# A nanobody against a DUF2934 domain-containing protein

The target is a DUF2934 domain-containing protein from Acetobacteraceae.

Target sequence: MRNPTRQPPFSTYWDRVNEALRTAGEPTAQRVEAETPYETGQPAEDAASVIIDQRRHHAAEEDRADQVYWEGH

Starting nanobody, numbered sequentially along the chain: QVQLQESGGGLVQAGGSLRLSCAASGTTSNIYLMGWYRQAPGKEREFVATINRGGTPSYADSVKGRFTISRDNAKNTVYLQMNSLKPEDTAVYYCAVLKPGPGPYSGFYVYWGQGTQVTVSS

Here is the predicted structure of the unmutated complex.
């Protein structure tokens, strides 16, 4: 791994991403969540962090949309 | 919808330093990661460094201790301070940003700059 400039096989990367997600109490990744980080060469730990951030970002957007709806009624 | 412009590349002698900058324009809200990648002739593009929204960096082993990534969120700009440069650091350096995709379990949007050449002579 250290000798080549490439990432490990995707399946190995995927397992490492999911181990980090599991440790953080997060559901298993969808494959598409890990594909972009893998293709850009990001370490699996960074991928897990970004996946969590995206999940929380969309959860926060959902909460804001709900609040705006109620305030408009 | 994000445009990236790298600058700061050039020719430098081994042991020297350079500072790269990359400014993001367009729809620059909610950038998860900003990062630097490089590609030497005849090689695949490789990861150099990333920095997340909170300012936490990550580095490739080959540059750890020599390169420092930072970001200025007010300017949507990422920097790469490159010290103790070696001839093997010679490459085109690309800036990239990662933005939220369409949903919480989706892929991400990635945008790339056009690259800036770094040449380290012995």
């Amino acid at each position: 791994m250290r000798n080549p400039t490439r990432q490990p096989p995707f399946s190995t990367y995927w397992d490492r991403v999911n181990e980090a997600l599991r440790t953080a109490g997060e559901p298993t990744a969808q494959r598409v969540e890990a594909e972009t980080p893998y293709e850009t060469g990001q370490p699996a730990e960074d991928a897990a962090s970004v996946i969590i951030d995206q999940r929380r970002h969309h959860a926060a957007e959902e909460d804001r949309a709900d609040q705006v709806y109620w305030e408009g009624h | 919808q994000v445009q990236l412009q790298e600058s700061g590349g050039g020719l430098v002698q081994a042991g020297g330093s350079l500072r790269l900058s990359c400014a993001a324009s367009g729809t620059t809200s909610n950038i998860y990661l900003m990062g630097w990648y490089r590609q030497a002739p005849g090689k695949e593009r490789e990861f150099v460094a990333t920095i997340n929204r909170g300012g936490t960096p990550s580095y490739a082993d080959s540059v750890k201790g020599r390169f420092t990534i930072s970001r200025d969120n007010a300017k949507n700009t990422v920097y790469l301070q490159m010290n103790s440069l070696k001839p093997e650091d010679t490459a085109v350096y690309y800036c990239a940003v990662l933005k939220p995709g369409p949903g919480p379990y989706s892929g991400f949007y990635v945008y790339w700059g056009q690259g800036t050449q770094v040449t380290v002579s012995s």

However plausible they seem, all structures and binding effects here are predictions, not measurements.

## The first half of CDR3

Bearing valine in place of Thr28 and tryptophan in place of Leu98, the binder is predicted to bind more strongly. Position 28, in CDR1, makes no steady contact either way. In CDR3, leucine touches only the target's Val50, while the broad tryptophan ring also reaches Thr36, Pro37, Thr40 and Gln42. That extra coverage probably explains the gain, although neither swap is tested alone. This variant becomes the working design.

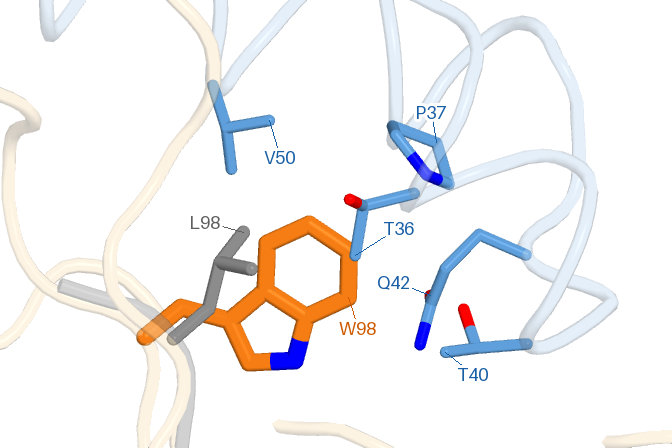
Tryptophan in place of Leu98 beside target Thr36, Pro37, Thr40, Gln42 and Val50, with the old side chain gray, the new one orange and the target blue. Only one of the repeated predictions is pictured each time, with dashes for its possible hydrogen bonds; some don't hold up in repeat predictions, and the text doesn't count them.

Glutamine in place of Pro100 and asparagine in place of Pro104 make predicted binding far worse. The prolines rest against the target's His57, Arg55 and His58, and this variant has no reliable placement. Losing two rigid residues may loosen CDR3, so the working design stands.

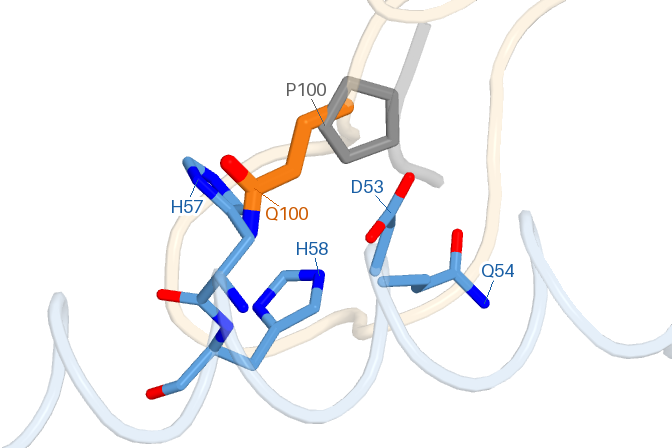
Glutamine in place of Pro100, overlaid on the earlier pose, near target Asp53, Gln54, His57 and His58.

With phenylalanine in place of Pro100, computed affinity improves over the working design. Proline meets only the target's His57, whereas the aromatic ring also lies against Asp53 and Gln54. The added surface seems to outweigh a hydrogen bond lost by the binder's Tyr32. Proline is evidently dispensable here, and the swap is carried forward.

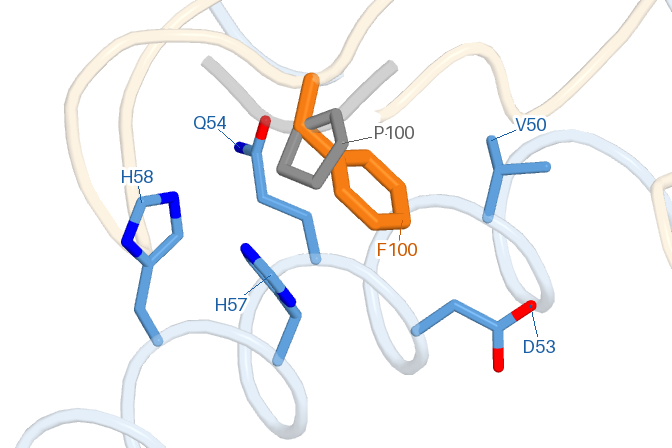
Phenylalanine in place of Pro100, near target Asp53, Gln54 and His57.

Once leucine is put in place of Phe100 and tryptophan in place of Phe108, binding is expected to decrease. Leucine loses the target's Asp53, and tryptophan, despite its size, loses Glu33, Pro37 and Ile51. Either could be responsible, and both phenylalanines stay.

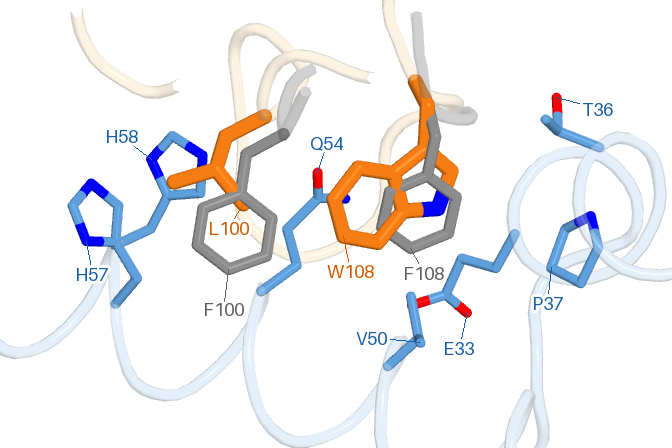
Tryptophan in place of Phe108 and leucine in place of Phe100, near target Thr36, Val50, Gln54 and His57.

The binder bearing arginine in place of Trp98 is modelled to engage the target less tightly than the working design does. Arginine gains a hydrogen bond to the target's Thr40 but gives up Thr36. A flexible, charged chain seems a poor substitute for a flat ring, so tryptophan remains.

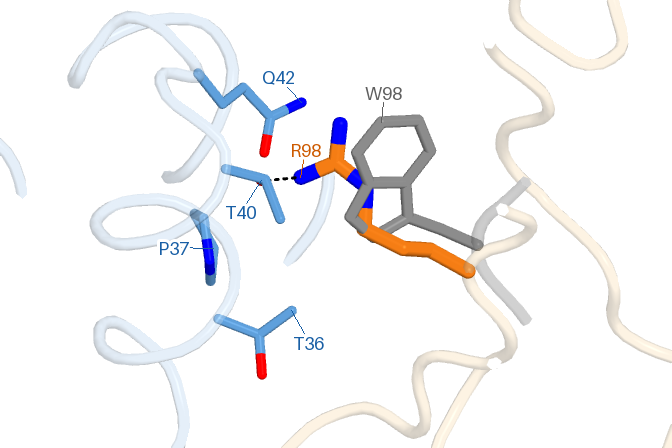
Arginine in place of Trp98, near target Thr36, Pro37, Thr40 and Gln42.

## CDR3 around Tyr105 and Phe108

With asparagine in place of Gly103 and valine in place of Phe108, the binder is predicted to bind far less strongly. The glycine backbone hydrogen-bonds to the target's Gln54 and His58, while phenylalanine covers a patch including Pro37, Val50 and Ile51. No credible pose emerges, perhaps because the loop is strained or the patch underfilled. Neither swap is kept.

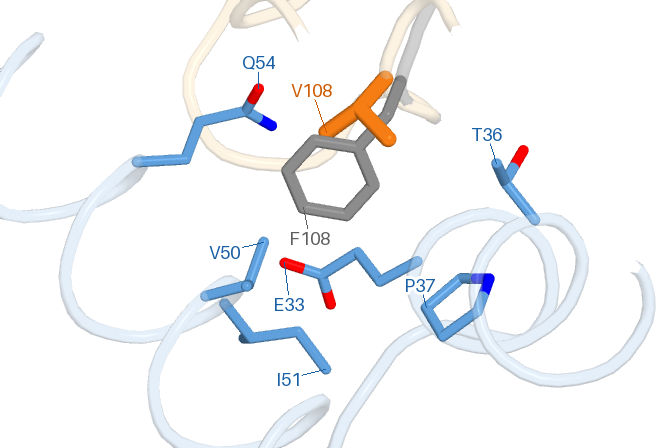
Valine in place of Phe108, near target Pro37, Val50, Ile51 and Gln54.

Tyrosine in place of Phe108 leaves predicted binding about the same. It preserves most of the ring's packing and adds a hydrogen bond to the backbone of the target's Glu33, but loses Ile51. These changes may cancel, and the working design keeps phenylalanine.

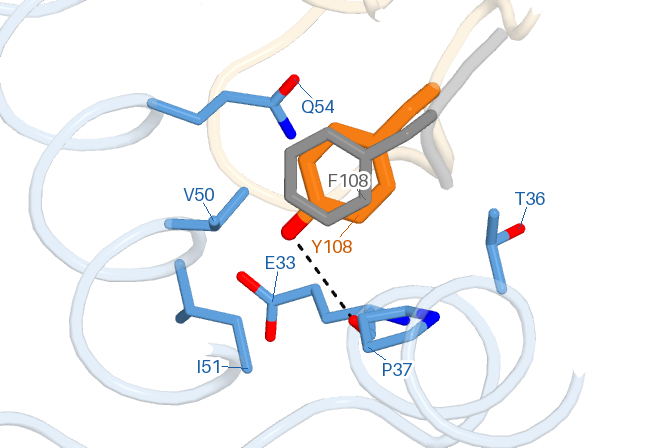
Tyrosine in place of Phe108, near target Glu33, Pro37, Val50 and Ile51.

With isoleucine in place of Trp98 and threonine in place of Tyr105, computed affinity declines sharply. The original rings lie against the target's Thr36 and Thr40, and Glu33 and Arg55, respectively. Short, branched side chains may not span those surfaces, but the variant's pose is too uncertain to tell. It is set aside.

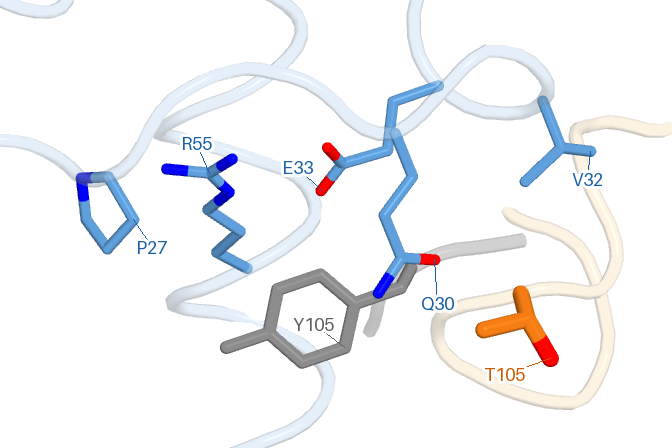
Threonine in place of Tyr105, near target Gln30, Glu33 and Arg55.

Once arginine stands in place of Phe108, binding is expected to fall steeply. No dependable pose is found for this single swap. It likely forces a charge onto the greasy patch of the target's Pro37, Val50 and Ile51, where shedding water is costly. Phenylalanine stays.

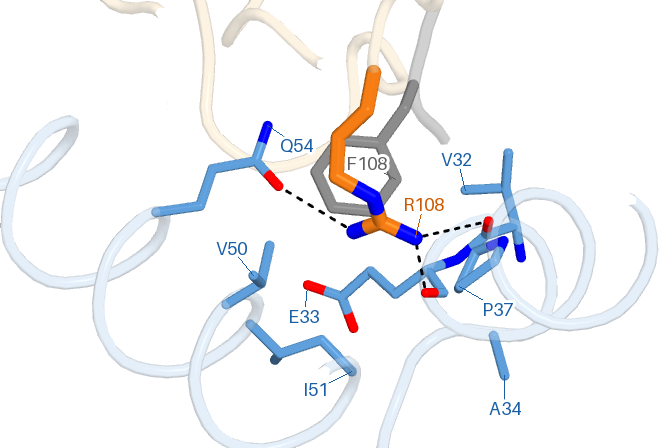
Arginine in place of Phe108, near target Glu33, Pro37, Val50 and Ile51.

The binder bearing arginine in place of Ser58 and isoleucine in place of Phe108 is modelled to hold the target less tightly. In CDR2, arginine turns serine's hydrogen bond with the target's Asp46 into a salt bridge. Isoleucine bonds through its backbone to the target's Thr36 but packs against Val50 alone. Lost packing plausibly outweighs the charge pairing, and both swaps are dropped.

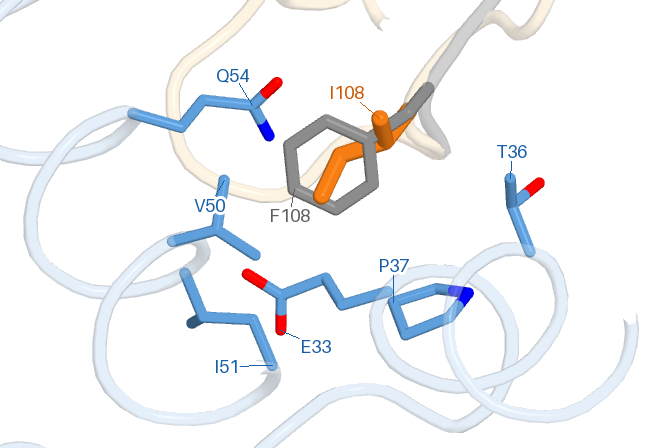
Isoleucine in place of Phe108, near target Thr36, Val50 and Ile51.

Bearing phenylalanine in place of Tyr105 and alanine in place of Ser106, the binder is predicted to bind less strongly. The ring still meets the target's Glu33 and Arg55, adding Gln30, and alanine keeps the backbone bond to Gln54. Each swap removes a hydroxyl, but the contacts do not explain the decline. The working design is unchanged.

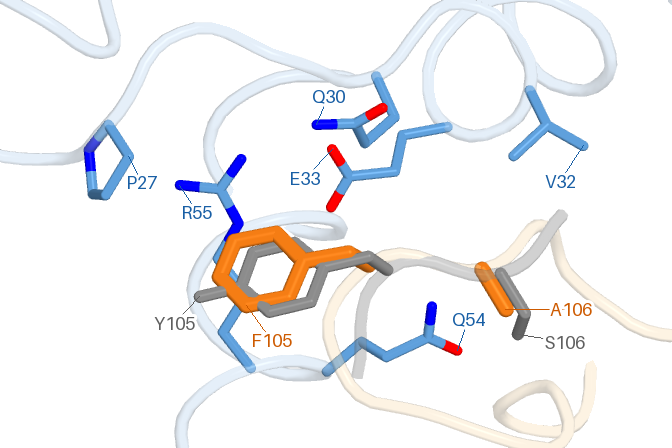
Phenylalanine in place of Tyr105 and alanine in place of Ser106, near target Gln30, Glu33, Gln54 and Arg55.

Arginine in place of Tyr105 and tyrosine in place of Phe108 make predicted binding much worse. The variant cannot be placed with confidence and is discarded. Since Tyr108 alone is tolerated, suspicion falls on the new arginine, which replaces a ring and may be repelled by the target's Arg55.

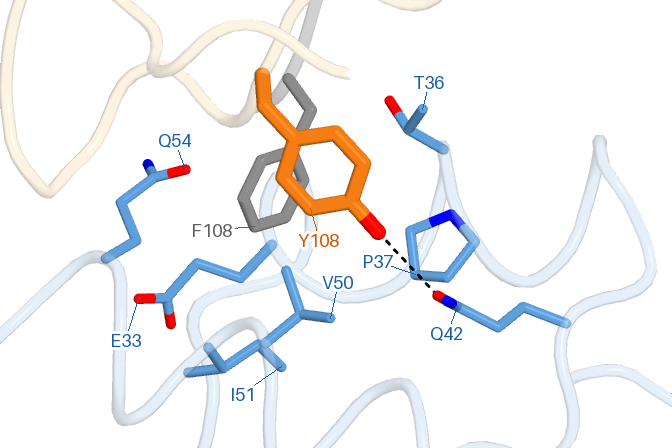
Tyrosine in place of Phe108, near target Glu33, Pro37, Val50 and Ile51.

## CDR1, CDR2 and the CDR3 loop

With tyrosine in place of Leu33, computed affinity is on par with the working design. This CDR1 leucine only grazes the target's Gln42, while tyrosine packs against Val50 and hydrogen-bonds to the Asp46 backbone. The new contacts bring no evident benefit, so leucine stays.

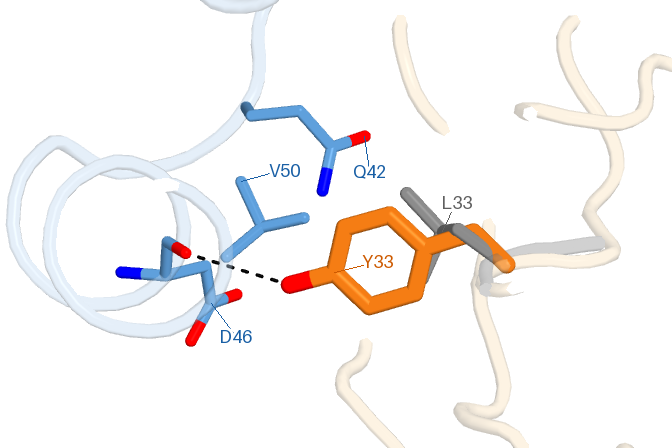
Tyrosine in place of Leu33, near target Gln42, Asp46 and Val50.

Once glutamine is put in place of Pro104 and asparagine in place of Val110, binding is expected to drop greatly. Proline sits against the target's Arg55 and His58, and valine against Thr36. Their polar replacements yield no trustworthy pose and are not kept. Both variants lacking Pro104 fare badly, suggesting that it shapes the loop, though each carries another swap.

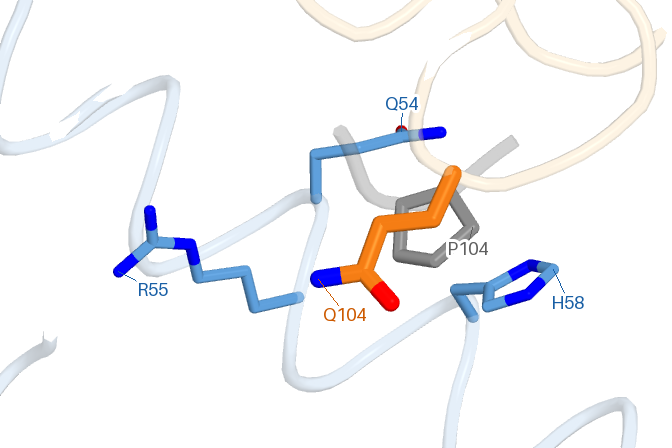
Glutamine in place of Pro104, near target Gln54, Arg55 and His58.

The binder bearing asparagine in place of Phe108 is modelled to engage the target less tightly. Asparagine makes a backbone hydrogen bond to the target's Thr36, but all the ring's packing disappears. New hydrogen bonds elsewhere apparently cannot make up for the exposed patch, and phenylalanine is retained.

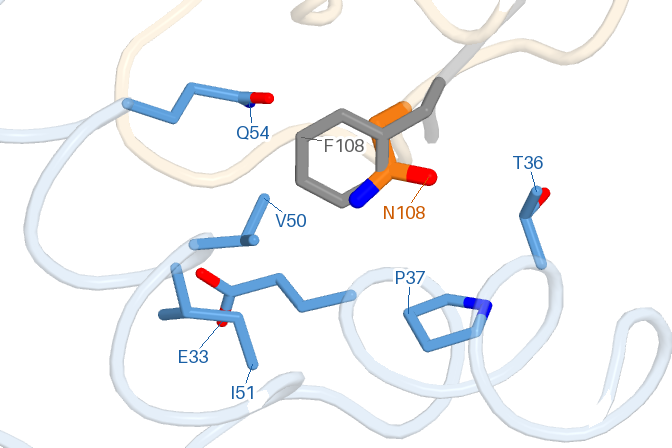
Asparagine in place of Phe108, near target Thr36, Pro37, Val50 and Ile51.

With proline in place of Ser58 and lysine in place of Gly107, the binder is predicted to bind more strongly. Proline trades the hydrogen bond with the target's Asp46 for packing against it. Glycine only brushes the target's Val32 and Gln54, whereas lysine forms a salt bridge with Glu35. That pairing is an appealing explanation, but proline may contribute too. Both swaps enter the working design.

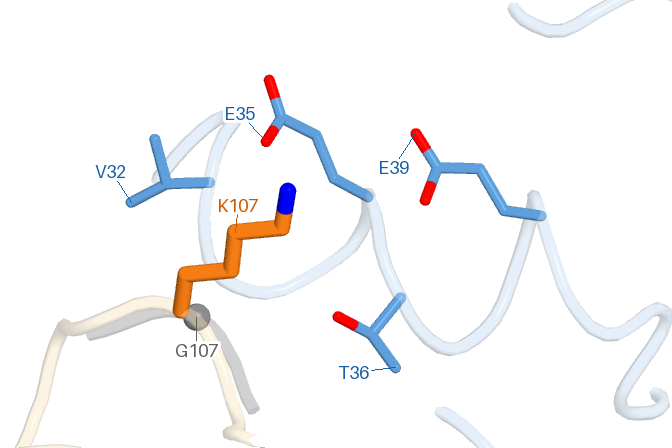
Lysine in place of Gly107, near target Val32, Glu35, Thr36 and Glu39.

Leucine in place of Gly55 and phenylalanine in place of Pro102 make predicted binding worse. Position 55, in CDR2, has no lasting contact with either residue, and position 102 only skims the target's His58 before and after. The contacts offer no explanation, and the working design stands.

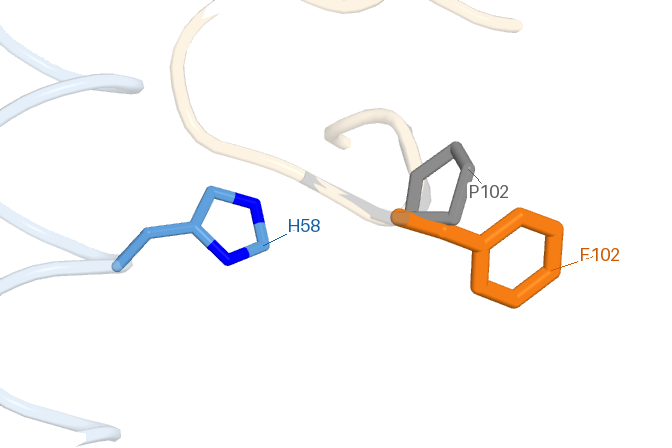
Phenylalanine in place of Pro102, near target His58.

With histidine in place of Gly103 and isoleucine in place of Phe108, computed affinity declines steeply. Histidine forfeits the backbone bonds to the target's Gln54 and His58, and isoleucine loses Val50 and Ile51. The binder's framework residue Phe47 also leaves the target's loop from Gly41 to Pro43, suggesting a wider shift. Neither swap is adopted.

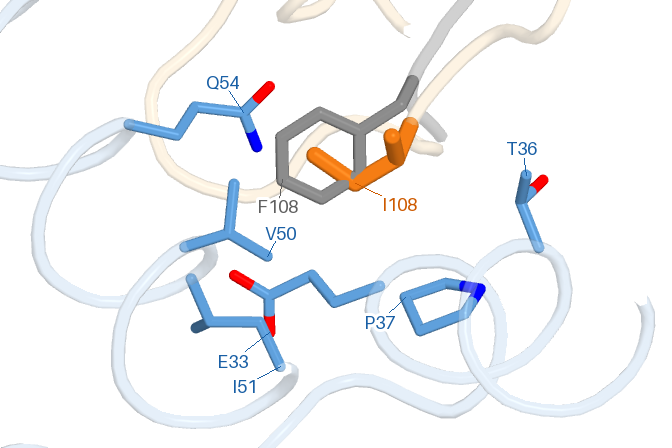
Isoleucine in place of Phe108, near target Thr36, Pro37, Val50 and Gln54.

With leucine in place of Gly55 on its own, binding is expected to stay about level. The position again makes no steady contact, and glycine is kept. This points to the Pro102 swap as the likely cause of the earlier pair's decline, perhaps through loop shape.

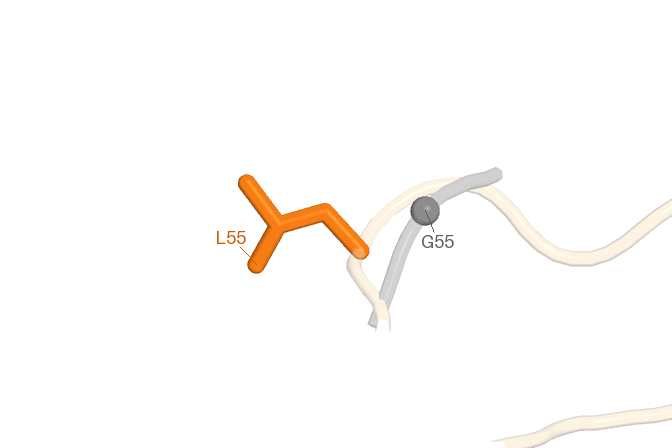
Leucine in place of Gly55, with no target residue close enough to draw.

## The whole interface

The best design carries Val28, Pro58, Trp98, Phe100 and Lys107. It is predicted to bind far better than the starting nanobody, with moderate confidence in the modelled interface.

Final sequence: QVQLQESGGGLVQAGGSLRLSCAASGTVSNIYLMGWYRQAPGKEREFVATINRGGTPPYADSVKGRFTISRDNAKNTVYLQMNSLKPEDTAVYYCAVWKFGPGPYSKFYVYWGQGTQVTVSS

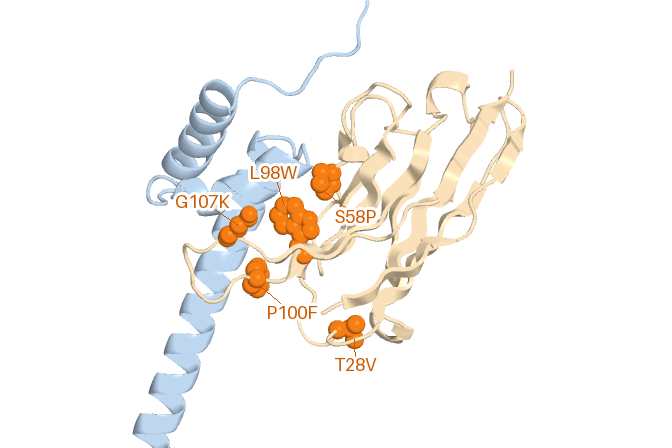
The final complex, with the target pale blue, the binder pale orange and the changed side chains as orange spheres.

The predictions favor aromatic rings along the binder's CDR3: tryptophan at 98 over the target's Thr36, Pro37 and Thr40, phenylalanine at 100 against Asp53, Gln54 and His57, and phenylalanine or tyrosine at 108 by Val50. With less certainty, they favor keeping the binder's stretch from Gly101 to Ser106, which supplies backbone bonds to the target's Gln54 and His58 and sets Tyr105 against Glu33 and Arg55.

The binder's Lys107 and Pro58, facing the target's Glu35 and Asp46, are favored as a pair. Its framework residues Tyr37, Phe47 and Trp112 complete the interface around the target's Thr40 to Pro43, though they are never varied.

The predictions argue against arginine at binder positions 98 and 108, a small side chain at 108, and probably any loss of the loop's Pro102, Gly103 or Pro104. An extra hydrogen bond does not appear to repay the loss of a well-seated ring.